Side-chain swaps in a nanobody against a HIT domain protein

The target, from a HIT domain-containing protein of an Actinomycetes bacterium: MPDECLFCKLVREGEHVGKTDGFVAIRDANPKAETHLLVLPERHVDTFRDVAAFPPHEAKRMLDFVAETARDAGLSDYRVVVNVGERAGQTIFHLHWHVLGGRVSGMPV

The starting binder, a nanobody (VHH): QVQLVETGGGLVQPGGSLRLSCTASGFTIRHVQMTWYRQAPGKQRELVAVISRSGDYTNYTDSVRGRFTISRDNTKNMVYLQMNSLKPEDTAVYYCNVEILTSWGQGTQVTVSS

In silico complex, binder last:
């Protein structure tokens, strides 16, 4: 059986809109806003609960890259969302940050 | 390459049963929630059932609750839909997918008619 996570595969083989050491940004295939990007670590971490797996400098780099991704996409105002667990809407268990800009559809405020 | 292949559809009389299978290739399903959808002629595709990555949480659209059972076998990279007490209203093409994917398999036709 293939043992590769879907997002691990996209990190290795997909088109990236941005990249830094240990992190990539990609477009969400099913956007919920005019701009909908995903920031994810190359390291497979299931959920936000598990962020202790990152050394402090990598955790800081992750947060900085989320902000840089929004800026590089031309967003002045945006939403950053992490879903944690199935009941909160997480469907892919590889940590990813949603960056949502412009007119947002289908998402409660 | 990512593929999802649905099988197990057919023609069945009302009250009958069918078991659908979804085989995934190109990725492991053990990290993802899996979903069955269906699309009847002239209607939009609708969610039927969801199953968590471990199988410990499932949910169903109201019209199939109590009649359909979603299950998975992560070692075989497969998802199943057991459909019991079938009704003509269940006639549709059935698809499995992961919410993030935009590509769909060919689906499997289920036809319930007397």
């Amino acid at each position: 059986m293939p043992d590769e996570c879907l997002f691990c595969k996209l990190v290795r083989e997909g088109e990236h809109v941005g990249k830094t050491d240990g992190f990539v940004a990609i477009r969400d295939a099913n956007p919920k806003a005019e701009t909908h990007l995903l920031v994810l670590p190359e390291r497979h971490v299931d959920t936000f609960r598990d962020v202790a797996a990152f050394p402090p400098h990598e955790a800081k780099r992750m947060l900085d890259f989320v902000a840089e991704t929004a800026r590089d996409a031309g967003l002045s105002d945006y939403r950053v969302v992490v879903n944690v667990g199935e009941r909160a809407g997480q469907t892919i268990f590889h940590l990813h940050w949603h960056v949502l800009g412009g007119r947002v559809s289908g998402m409660p405020v | 390459q990512v593929q999802l292949v649905e099988t197990g559809g057919g023609l069945v009389q009302p009250g009958g049963s069918l078991r659908l299978s979804c085989t995934a290739s190109g990725f492991t399903i053990r990290h993802v929630q899996m979903t069955w959808y269906r699309q009847a002629p002239g209607k939009q595709r609708e969610l039927v059932a969801v199953i968590s990555r471990s199988g410990d949480y499932t949910n169903y659209t109201d019209s199939v609750r109590g009649r359909f059972t979603i299950s998975r076998d992560n070692t075989k990279n497969m998802v199943y839909l057991q459909m019991n007490s079938l009704k003509p209203e269940d006639t549709a093409v059935y698809y499995c997918n992961v919410e993030i994917l935009t590509s769909w398999g060919q689906g499997t036709q289920v036809t319930v008619s007397s």

Residues are numbered sequentially along each chain, not by an antibody scheme. The binder's CDR1 meets the target's N-terminal stretch and its T91–F93 loop. CDR2 faces target E86, R87 and D46, while CDR3 lies against target L6, F7, A29, N30 and I92. Every swap is in the binder. All structures and changes in binding are predicted, and none is measured.

1. The predicted binding call for F27Q is a gain. In CDR1, F27 simply rests on target L6. Glutamine keeps that contact, packs on P2 and hydrogen-bonds to the backbone of P2 and E4, which plausibly helps hold the target's N-terminus. Binder T28 trades its backbone bond to E4 for bonds to P2 and D3, while binder H31 leaves C5 and H44. F27Q is carried forward.

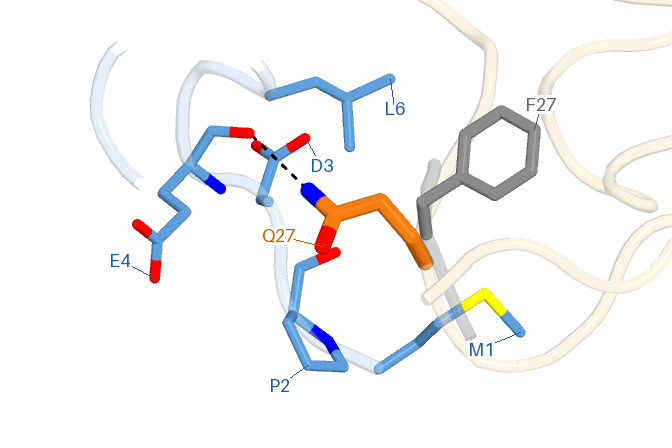
F27Q beside target P2, E4 and L6, with the old binder laid onto the new pose, the old side chain gray, the new one orange and target residues blue. Dashes in these pictures mark polar contacts in a single prediction; a bond that most other predictions lack is treated as absent in the text.

2. For the Q33E+Y57L variant, predicted affinity declines sharply. Binder Q33, in CDR1, hydrogen-bonds to the backbone of target E86 and T91, and Y57, in CDR2, packs against E86 and R87. The variant has no reliable pose, and this pair alone cannot tell us which swap matters.

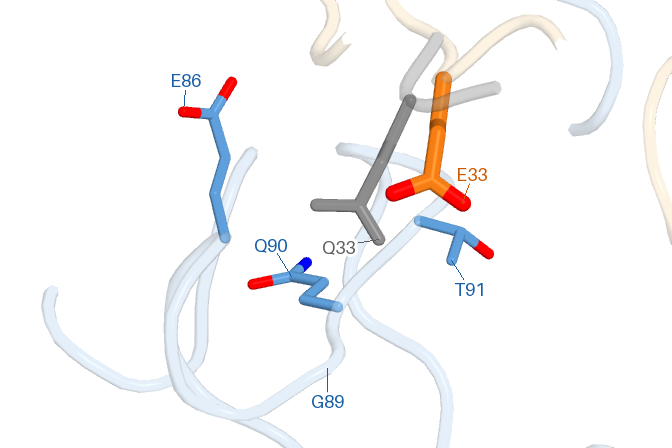
Q33E near target E86, Q90 and T91.

3. It seems from the model that R53H binds far less strongly than the best design so far. In CDR2, R53 forms a salt bridge with target E86 and leans on F93. Histidine is shorter and mostly neutral, so losing the bridge may matter in this setting, but no trustworthy pose confirms that.

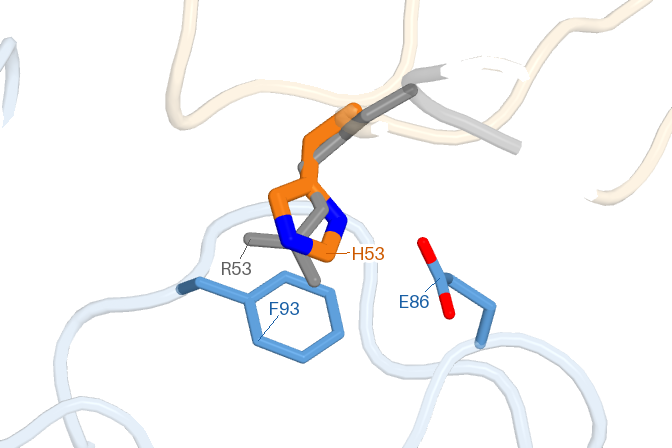
R53H with target E86 and F93.

4. Binding-wise, Y57L is predicted to be badly impaired. Leucine offers target E86 and R87 less surface than the tyrosine ring, and the model cannot place the binder with confidence. This swap alone could account for variant 2, leaving Q33E unjudged.

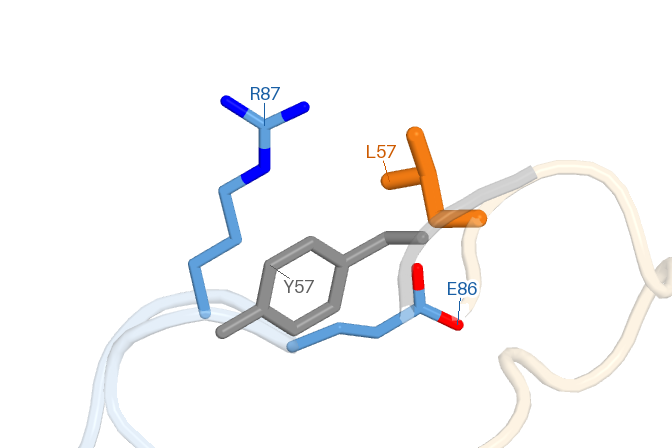
Y57L with target E86 and R87.

5. H31Y is worth a look, because it greatly weakens predicted binding. In the best design so far, this CDR1 histidine hydrogen-bonds to target D3. The longer tyrosine may not suit that arrangement, though its placement is too uncertain to say.

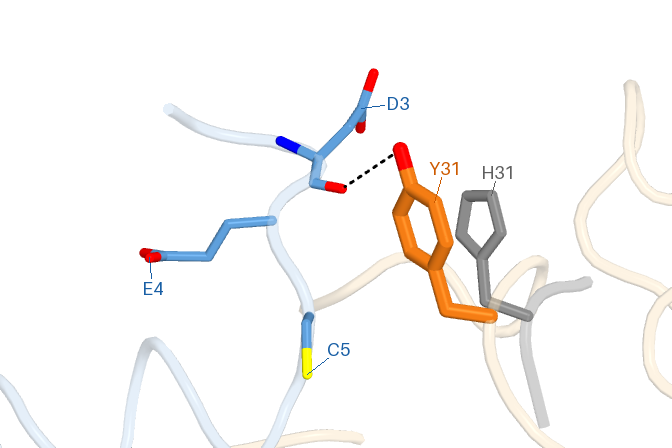
H31Y beside target D3, E4 and C5.

6. Next is Q33N, and predicted affinity worsens greatly. Asparagine keeps the amide but is one carbon shorter, so it may fall short of the target's E86 backbone or pack less well on T91. No dependable pose emerges.

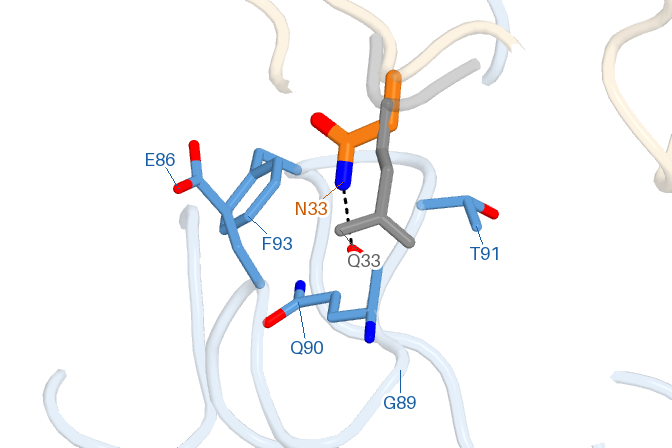
Q33N near target E86, T91 and F93.

7. The predicted binding call for I100V is essentially no change. In CDR3, valine keeps isoleucine's packing on target F7 and I92 and its backbone bond to A29. It exchanges H96 for D28 and L38, and binder N97 gains a hydrogen bond to N30. This greasy patch apparently tolerates a smaller side chain, but the swap is not kept.

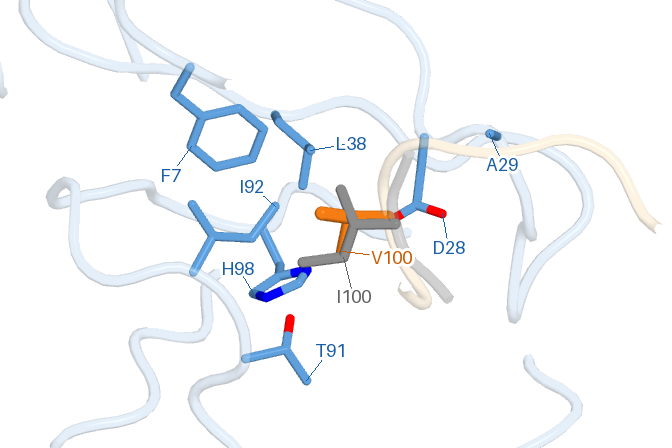
I100V among target F7, D28, A29, L38 and I92.

8. For G26W+Q27R+Q33R+R53N, computed affinity falls steeply. Tryptophan replaces a CDR1 glycine that only grazes target M1 and P2. Both glutamines that bond to the target's backbone are replaced, and the arginine paired with E86 is gone. The pose is unresolved, and no single swap can be blamed.

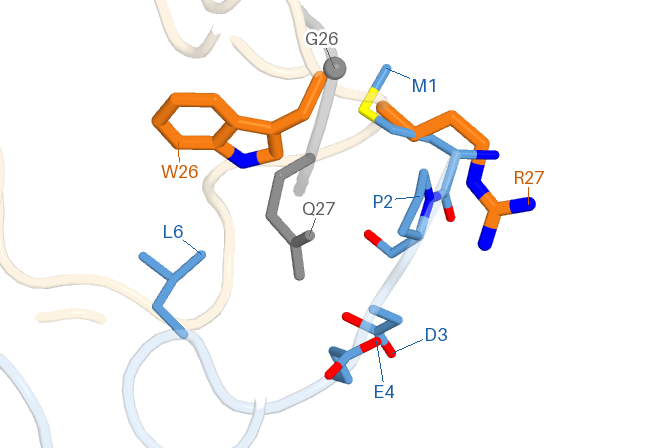
Q27R and G26W near target M1, P2, E4 and L6, with the variant laid onto the earlier design's pose.

9. Q27W+Q33K+Y57M+L101Y seems, by prediction, to bind much more weakly than the best design so far. Besides changing the residues facing target P2, T91 and R87, it puts a large polar ring in CDR3, where L101 nestles against L6, F7 and I92. Crowding is possible, but there is no credible pose to inspect.

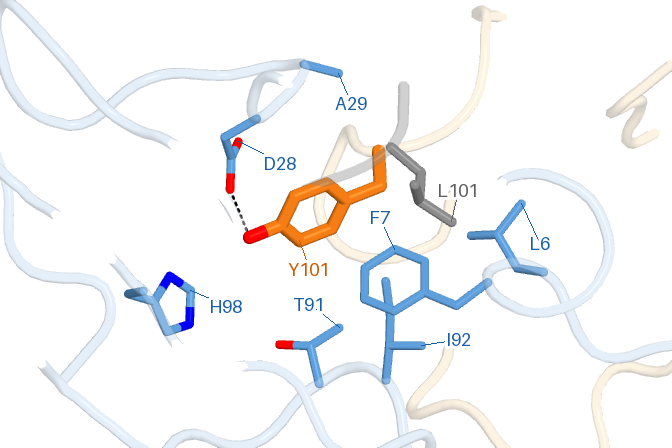
L101Y near target L6, F7 and I92.

10. In binding terms, Q33F is predicted to be severely impaired. A phenyl ring cannot hydrogen-bond to the target's E86 backbone and may be too broad to sit beside T91. The model settles on no clear placement.

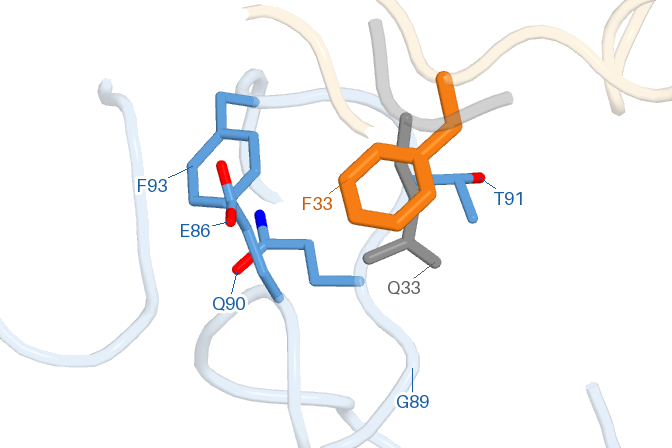
Q33F near target E86, T91 and F93.

11. Y57N deserves a look, as it sharply reduces predicted binding. A small amide probably covers target E86 and R87 poorly compared with tyrosine, although the pose is too doubtful to show it.

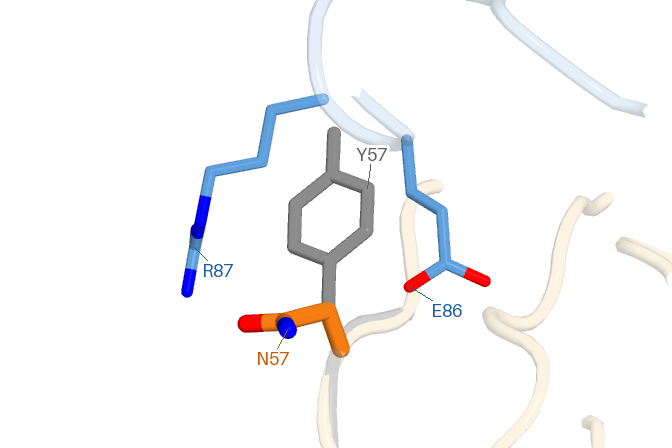
Y57N with target E86 and R87, the variant laid onto the earlier design's pose.

12. We come to Q33Y, where predicted affinity is much worse. Adding a hydroxyl to the ring does not recover a convincing pose. With Q33N and Q33F, this suggests that the spot beside target T91 is particular about length and shape.

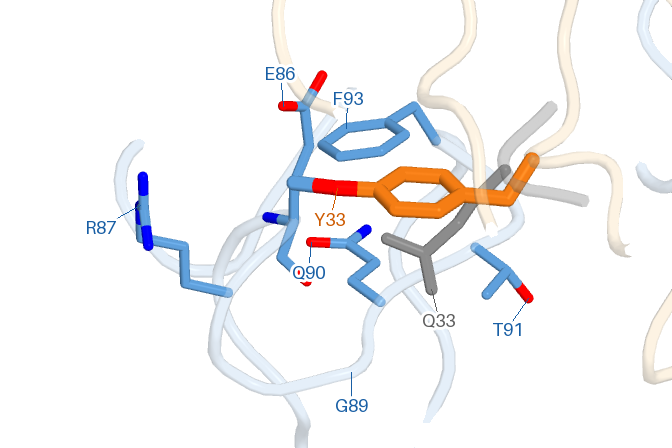
Q33Y near target E86, R87, T91 and F93.

13. The predicted binding call for G26A is a loss, though a milder one. Glycine only brushes target M1 and P2, so contacts do not explain the result or the uncertain pose. Perhaps CDR1 needs glycine's backbone freedom here.

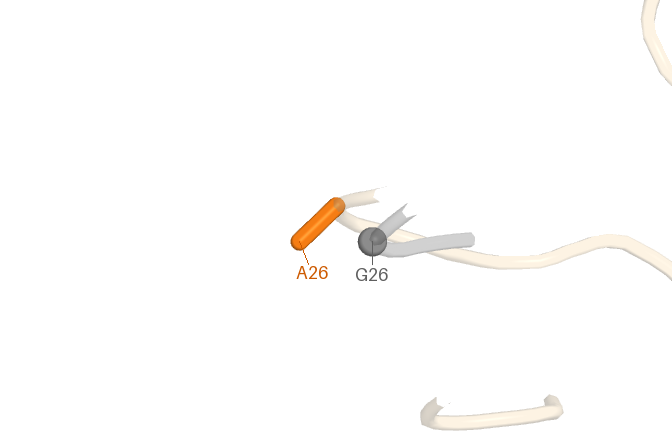
G26A, with no target residue close enough to be drawn.

14. For Q27R+R53H+Y57D+I100E, modelled affinity drops a long way. The swaps put one acid near target E86 and another into the hydrophobic patch at F7 and I92, while replacing Q27 and the salt-bridging R53. Repulsion and buried charge are plausible costs, but no firm pose separates them.

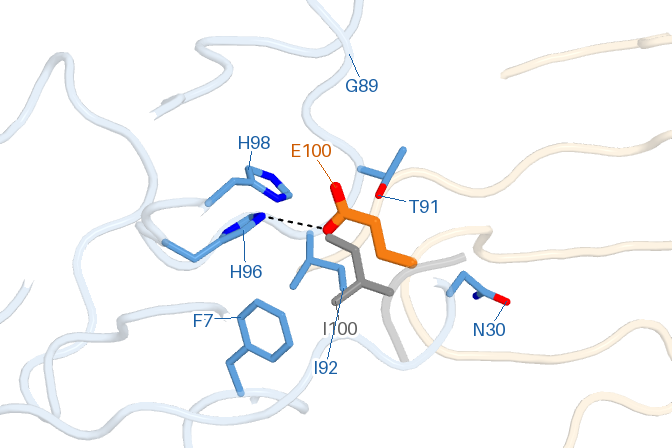
I100E near target F7, I92 and H96.

15. It seems from the model that Q27F+H31Y+Q33E+Y57I binds more strongly than the best design so far. The pose shifts. Binder F27 again rests on target L6, giving up glutamine's hydrogen bonds, and T28 returns to the E4 backbone. Y31 exchanges histidine's bond to D3 for packing on C5, H44 and F93 and a backbone bond to F93. E33 keeps the T91 contacts but loses the bond to E86, and I57 still packs on E86 and R87. Binder S52 gains a hydrogen bond to E86, and V2 touches K9. Since H31Y alone lowered predicted binding, the swaps probably depend on one another or on the shifted pose. All four are carried forward.

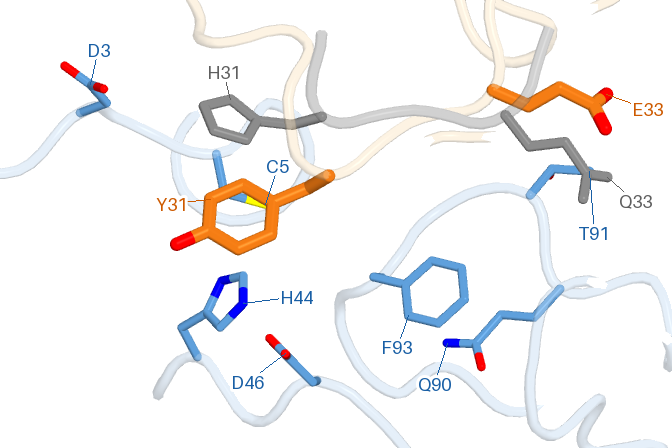
H31Y and Q33E near target C5, H44, T91 and F93.

16. Binding-wise, Y31L+S54I+E99T+L101D is predicted to be heavily impaired. It removes the ring lying on target C5, H44 and F93, the CDR2 hydroxyl bonded to E86, and the CDR3 glutamate that pairs with K32 and bonds to T91. It also puts an acid where leucine met L6. Any of these could contribute, and no reliable pose remains.

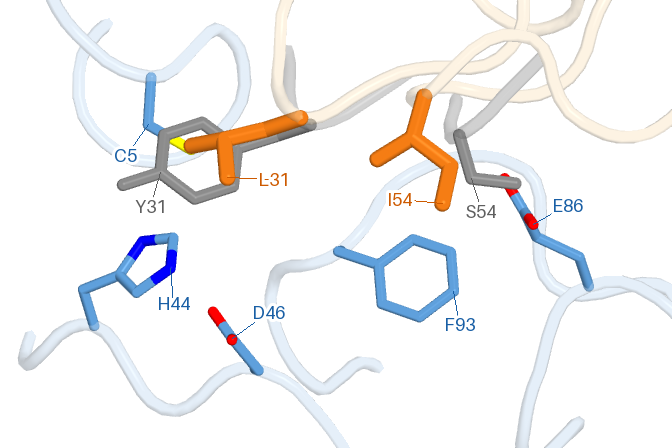
Y31L and S54I near target C5, H44, E86 and F93.

17. F27H+Y31G+R53F+I57L is worth a look, because it greatly impairs predicted binding. Binder H27 still touches target L6, and L57 still touches E86 and R87. G31 keeps the backbone bond to F93 but none of tyrosine's packing. F53 packs on E86 and F93, yet loses arginine's salt bridges to D46 and E86 and its backbone bond to E86. Binder L101 also leaves L6. Lost packing and lost polar contacts may both count.

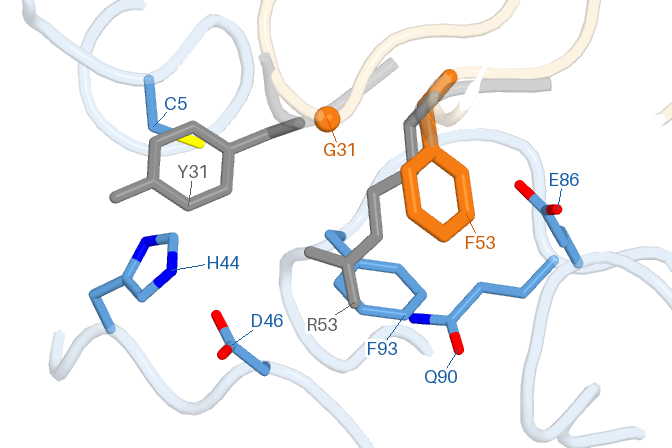
Y31G and R53F near target C5, H44, D46, E86 and F93.

18. Now take R53H+I100A: predicted affinity improves. H53 gives up the salt bridges to target D46 and E86 but, unlike F53, hydrogen-bonds to E86, and it still packs on E86 and F93. A100 only skims L6, F7 and I92, where isoleucine packed. Binder T28 gains packing on E4, while V98 leaves L6. These contacts do not readily explain the gain. R53H fared badly in an earlier background, so context evidently matters, and neither swap can take sole credit. Both are kept.

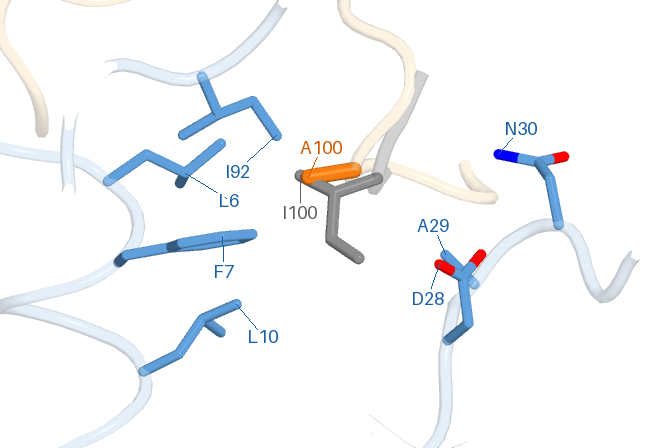
I100A near target L6, F7, A29, N30 and I92.

The best design overall is variant 18, which differs from the start by H31Y+Q33E+R53H+Y57I+I100A. It is predicted to bind far better than the starting nanobody, with moderate confidence in the modelled interface.

Its sequence: QVQLVETGGGLVQPGGSLRLSCTASGFTIRYVEMTWYRQAPGKQRELVAVISHSGDITNYTDSVRGRFTISRDNTKNMVYLQMNSLKPEDTAVYYCNVEALTSWGQGTQVTVSS

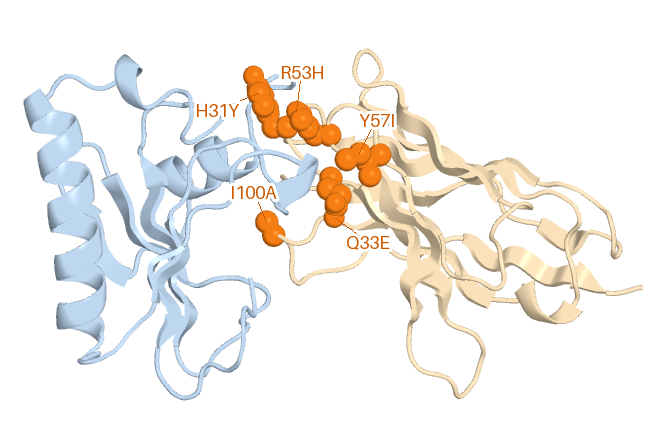
The final complex, with the target pale blue, the binder pale orange and side chains that differ from the start shown as orange spheres.

What does this target want from a binder? The predictions favor a CDR1 that makes backbone bonds to target P2, E4, T91 and F93. In the final pose, that goes with phenylalanine at binder 27 on L6, tyrosine at 31 against C5, H44 and F93, and glutamate at 33 beside T91. Around target E86, they favor hydrogen-bonding side chains at binder 52, 53 and 54, with isoleucine or tyrosine at 57 covering E86 and R87. In CDR3, the best design keeps E99 paired with target K32 and L101 on L6, while position 100 accepts isoleucine, valine or, in the final combination, alanine.

The predictions argue against asparagine or aromatic rings at binder 33, leucine or asparagine at 57, and replacing G26. Acids at 100 or 101 also look unwise, though they appear only in combinations. Finally, judge each swap in its setting: H31Y and R53H each lower predicted binding when tried alone, yet both belong to the best design.